Biochemist: The binder covers a mostly helical surface, with a bit of adjoining loop, on a phage gp6-like head-tail connector protein from Fusobacteriaceae.

The target sequence is: MIDLTKTKEYLRIDESDEDNFIEMLIEFSKEEIANSTGVTFDSGGSFKTYELAQLIIITDRYENRGSQDLEFKPNNILSSLYTKLKYSDLNV

The starting design, an 86-residue minibinder, is: SEERRLRLEALDLLEEIMDRAGGDPRIQWAFDAHAALVGPPSLATYREQLTQMRAARRRQPIDDPVIERLGDETERLIERLIALRQ

The two are predicted to dock like this:
């Protein structure tokens, strides 16, 4: 499951100055995925696809933290992950 | 179904590539293939993605043996998907 440590490793951040901001982004990513797919962190947060979707959302918001346009819009990659989360069949 | 299993396996490998590469633009082919493979299965889609993937990997290779192995495995899965529909 995604936490502060894994998120910082993904972003290649060694410092702790932005830890509270990054934790806010982690919480934002959970809300965004639930709003877009209906999958909650409690139900799907351990899935690799969910974790990757979180990291993409967090990276986008972190890299654009100084942008005037604060509206988050899913890109094609994130939409593909959302499709898998929403309709994935784990039965084999 | 075998096709469904292979599609899900290919998507999982593509996601491993995405996770390992971060935002490296040289793996755009992995994002493109993922978007195609979550859609309706079709022979045309599989052939298109195999062709585009091979071309992109040749044009902009990544010096990461794990990503190269995952890419090779993904191509083999797509070849098997093509074979199922021929």
């Amino acid at each position: 499951m995604i936490d502060l440590t894994k998120t910082k490793e993904y972003l290649r951040i060694d410092e702790s100055d932005e830890d509270n901001f990054i934790e806010m982004l982690i919480e934002f990513s959970k809300e965004e995925i639930a709003n877009s797919t209906g999958v909650t962190f409690d139900s799907g947060g351990s899935f690799k696809t969910y974790e990757l979707a979180q990291l993409i959302i967090i990276t986008d918001r972190y890299e654009n933290r100084g942008s005037q346009d604060l509206e988050f819009k899913p890109n094609n990659i994130l939409s593909s992950l959302y499709t898998k989360l929403k309709y994935s069949d784990l039965n084999v | 179904s075998e096709e469904r299993r292979l599609r899900l396996e290919a998507l999982d490998l593509l996601e491993e590539i995405m996770d390992r590469a971060g935002g490296d633009p040289r793996i755009q082919w992995a994002f493109d293939a993922h978007a195609a493979l979550v859609g309706p299965p079709s022979l045309a889609t599989y052939r298109e993605q195999l062709t585009q993937m091979r071309a992109a990997r040749r044009r902009q290779p990544i010096d990461d043996p794990v990503i190269e192995r995952l890419g090779d495995e993904t191509e083999r899965l797509i070849e098997r998907l093509i074979a199922l529909r021929q």

What are the comparisons based on?

Structural biologist: The structures are computer models, and every outcome is predicted by scoring them rather than measured.

Biochemist: What does R4K do in the binder's first helix?

Structural biologist: It scores about level with the start, which remains the current lead. The positive charge is retained, and neither design can be placed reliably on the target.

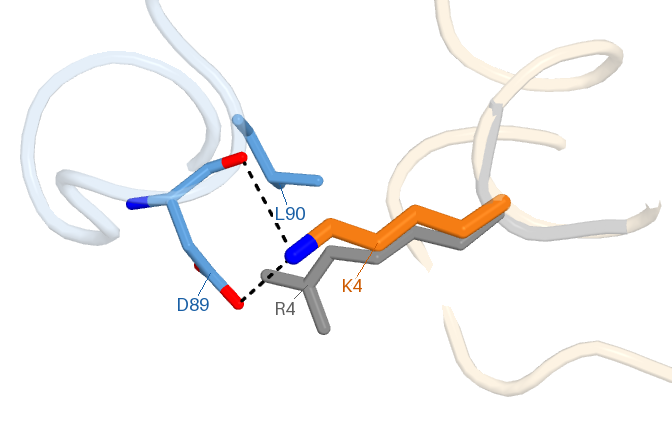
R4K with target D89 and L90; close-ups show the old side chain in gray, the new one in orange and target residues in blue. Here and below, any dashes link polar atoms that lie close in one sampled model; the text counts only contacts that most of the models share.

Biochemist: And D12S, further along that helix?

Structural biologist: A predicted loss. A carboxylate becomes a small hydroxyl, but with both poses uncertain, I can't blame a particular contact.

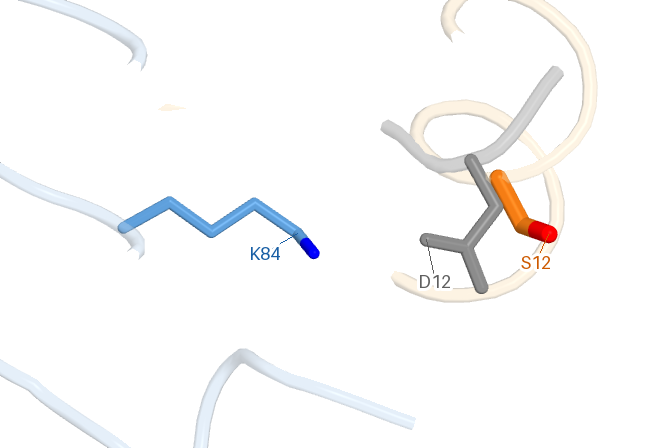
D12S beside target K84.

Biochemist: What about E15I, a turn later?

Structural biologist: That candidate scores below the start. It trades a charge for branched hydrocarbon, and again there is no trustworthy pose to explain the result.

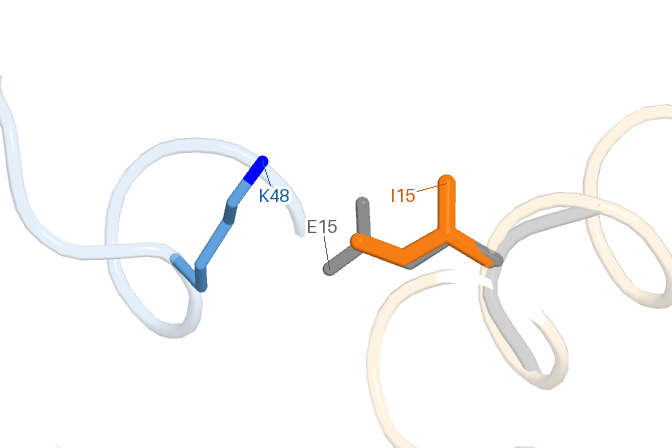
E15I with target K48, the old binder superimposed on the new pose.

Biochemist: How does V38S fare in the second helix?

Structural biologist: It is inferior by the score. Serine offers less nonpolar surface than valine, though the binder's placement is too uncertain to say whether that is why.

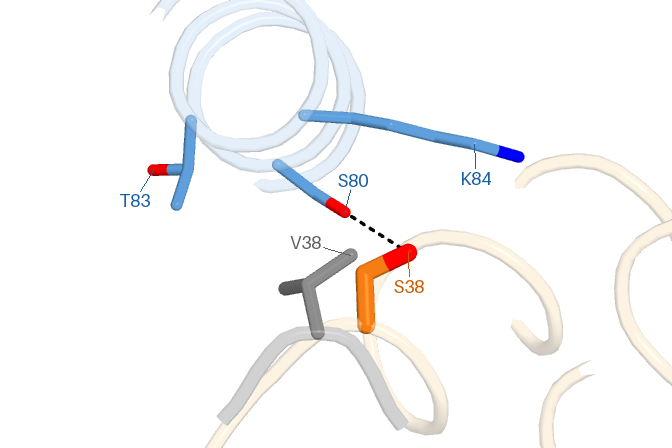
V38S with target S80, T83 and K84.

Biochemist: And D19M, in the first helix?

Structural biologist: A large predicted gain, making this the current lead. The previously unsettled binder now has a defined pose, with methionine against target E51, L52 and L55. A flexible, nonpolar chain probably suits those leucines, whereas aspartate would be costly to bury and might repel E51.

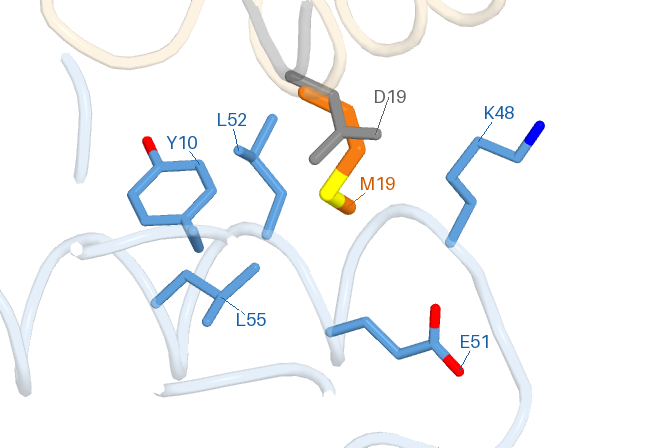
D19M among target Y10, K48, E51, L52 and L55.

Biochemist: With M19 carried forward, what does V38Q do?

Structural biologist: It is predicted to destabilize the complex severely. Valine rests against target S80, T83 and K84, while with glutamine the pose becomes unreliable. The longer polar chain may not fit there.

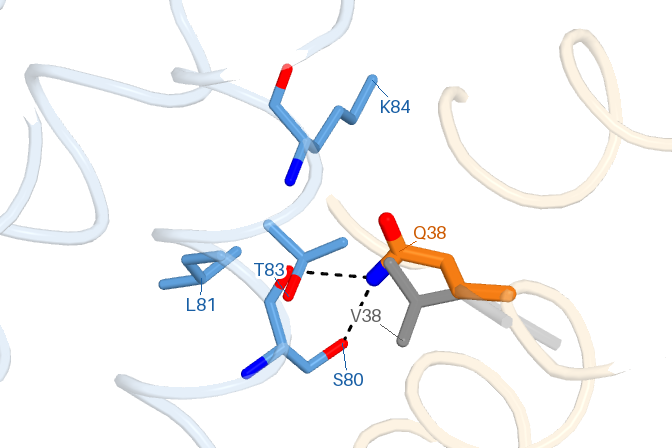
V38Q with target S80, L81, T83 and K84.

Biochemist: And V38T?

Structural biologist: The score hardly moves, and valine stays. Threonine still meets target S80 and T83 but loses K84, and binder E16 parts from target K48. Since serine and glutamine both score lower than valine, I infer that the compact, branched shape shared by threonine is what counts.

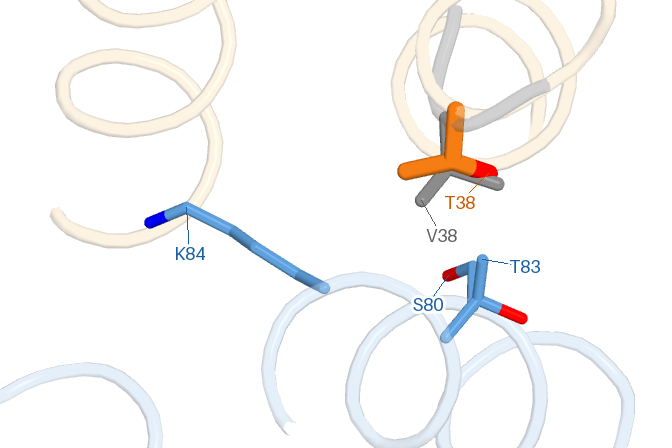
V38T alongside target S80, T83 and K84.

Biochemist: What about H34W, a turn earlier?

Structural biologist: It scores far below the current lead. Histidine hydrogen-bonds to target S80 and lies against S80 and L81; with tryptophan, no dependable pose emerges. The larger ring plausibly crowds the site and cannot reproduce that bond.

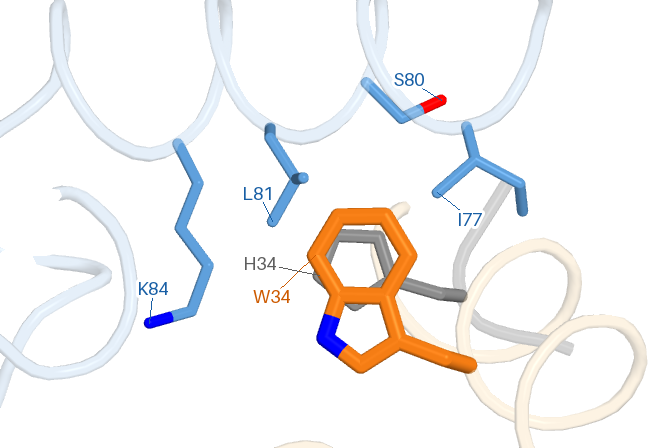
H34W with target I77, S80, L81 and K84.

Biochemist: What happens with G23P, in the loop between those helices?

Structural biologist: It is predicted to improve binding greatly, and joins the current lead. Glycine only grazes target Y10, whereas proline sits against Y10 and T59, although binder E16 loses its contact with target K48. The ring adds nonpolar surface and may also stiffen the loop in a useful shape.

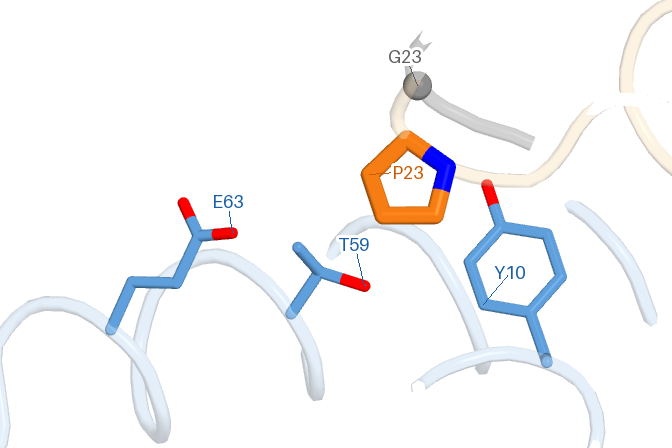
G23P with target Y10, T59 and E63.

Biochemist: And R20Q, near the end of the first helix?

Structural biologist: Essentially a tie, so arginine stays. Either side chain just brushes target R12, suggesting a peripheral position. Binder M19 loses contact with target E51 at no evident cost.

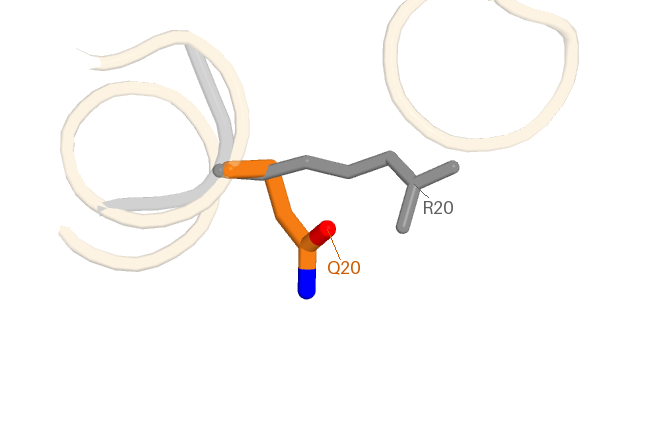
R20Q, with no target residue near enough to draw.

Biochemist: How about A35V in the second helix?

Structural biologist: This candidate is superior by the score and becomes the current lead. Alanine scarcely reaches target S80, while valine settles against target N76. Its extra methyl groups probably fill space that alanine leaves open.

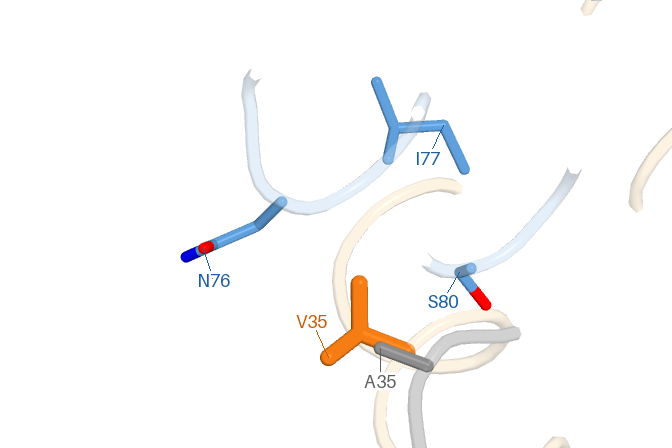
A35V with target N76, I77 and S80.

Biochemist: Next door, what does H34I do?

Structural biologist: It is predicted to impair binding. In the current lead, histidine contacts target I77, S80, L81 and K84, with side-chain and backbone hydrogen bonding to S80. Isoleucine keeps only I77.

The interface also shifts elsewhere. Binder D12 loses its salt bridge to target K84, and binder E15 its packing against target L81 and K84. New contacts, from binder E15 and E16 to target K48 and from binder V35 to target I77, apparently don't compensate. Together with the tryptophan result, this suggests that histidine's size and polarity both matter.

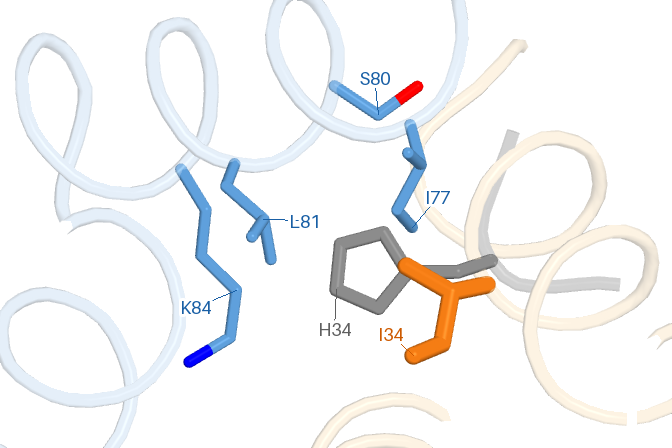
H34I among target I77, S80, L81 and K84.

Biochemist: And M18F in the first helix?

Structural biologist: A large predicted loss. Both side chains touch target L52 and I77, so the contacts alone don't explain it. Perhaps methionine bends into a space that a rigid ring fits poorly.

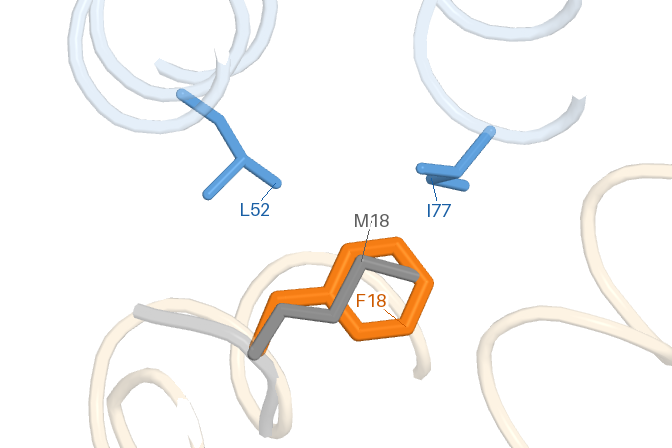
M18F with target L52 and I77.

Biochemist: What about F31W in the second helix?

Structural biologist: It scores on a par with the current lead, so phenylalanine stays. Tryptophan keeps the contact with target I77 and also reaches I56. There seems to be room for the larger ring, but no clear reward.

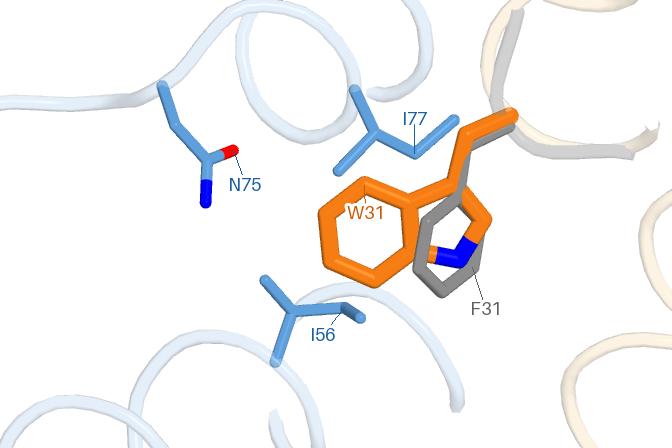
F31W with target I56, N75 and I77.

Biochemist: How does E15D compare, back in the first helix?

Structural biologist: It is far inferior by the score. Glutamate hydrogen-bonds to target T49, forms a salt bridge with K84, and lies along T49, L52, L81 and K84. Aspartate keeps the polar interactions but loses the packing against L81 and K84, while binder E16 gains a salt bridge to target K48. Charge alone seems insufficient: glutamate's extra methylene probably supplies the reach for a close fit.

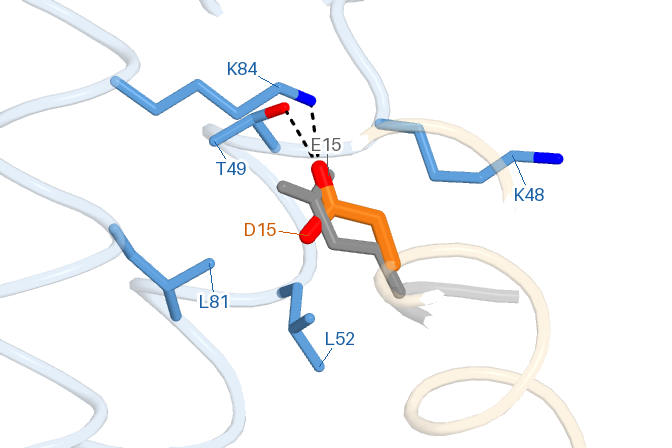
E15D with target K48, T49, L52, L81 and K84.

Biochemist: And R7M, earlier in that helix?

Structural biologist: No appreciable change is predicted, and the edit isn't kept. Arginine only skims target Y87 and methionine makes no consistent target contact, so little seems at stake, even with binder V38 slipping off target K84.

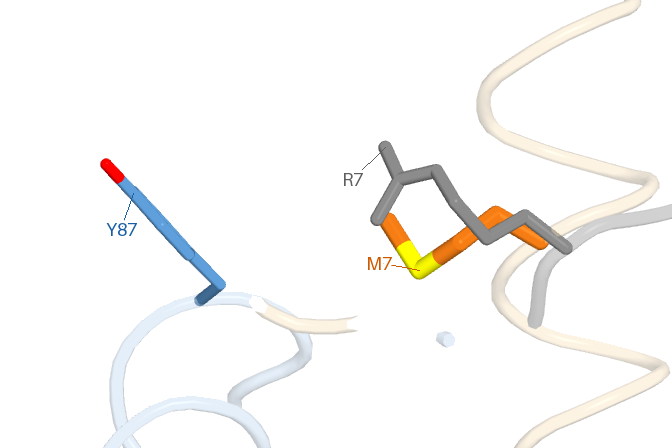
R7M with target Y87.

Biochemist: What does G22I do in the loop?

Structural biologist: It is predicted to impair binding sharply. Glycine has only a glancing contact with target Y10; isoleucine presses against Y10 and I56 and adds a backbone hydrogen bond to Y10. Binder E16 also gains a salt bridge to target K48. However, binder A21 loses its backbone hydrogen bond to target R12, and binder P23 and V38 come away from target Y10 and S80, respectively. A branched residue may distort a turn that glycine accommodates easily.

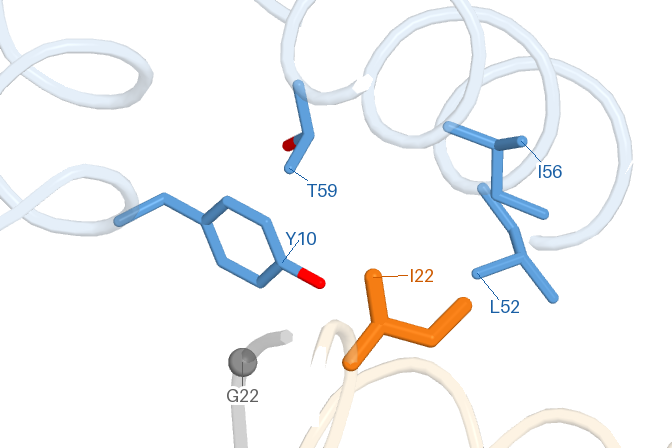
G22I with target Y10, L52, I56 and T59.

Biochemist: Which candidate ranks highest overall?

Structural biologist: The one combining D19M, G23P and A35V. It scores far above the start, and its interface is predicted with confidence.

Its sequence is: SEERRLRLEALDLLEEIMMRAGPDPRIQWAFDAHVALVGPPSLATYREQLTQMRAARRRQPIDDPVIERLGDETERLIERLIALRQ

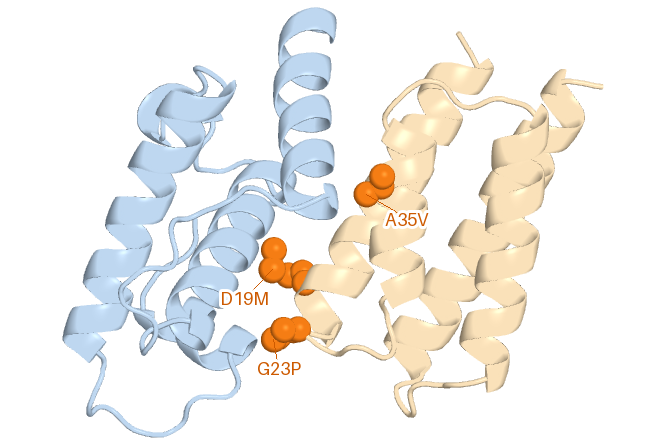
The final complex, with the target pale blue, the binder pale orange and the side chains from D19M, G23P and A35V as orange spheres.

Biochemist: So what does this target want from a binder?

Structural biologist: The predictions favor well-fitted nonpolar side chains: methionines at binder positions 18 and 19 over target L52, L55 and I77, proline at 23 against target Y10 and T59, and valine at 35 against target N76. Binder position 31 accepts phenylalanine or tryptophan, and 38 suits compact, branched valine or threonine.

They also favor specific polar partners: binder D12 and a full-length E15 paired with target K84, E15 also bonding to target T49, and binder H34 bonding to target S80. Glycine at binder position 22 appears to preserve the loop's backbone bond to target R12.

They disfavor aspartate at binder positions 15 or 19, isoleucine at 15, 22 or 34, bulky rings at 18 or 34, serine at 12 or 38, and glutamine at 38. The edits at 4, 7 and 20 make little difference. On this surface, an added contact seems to pay only when the surrounding interface keeps its fit.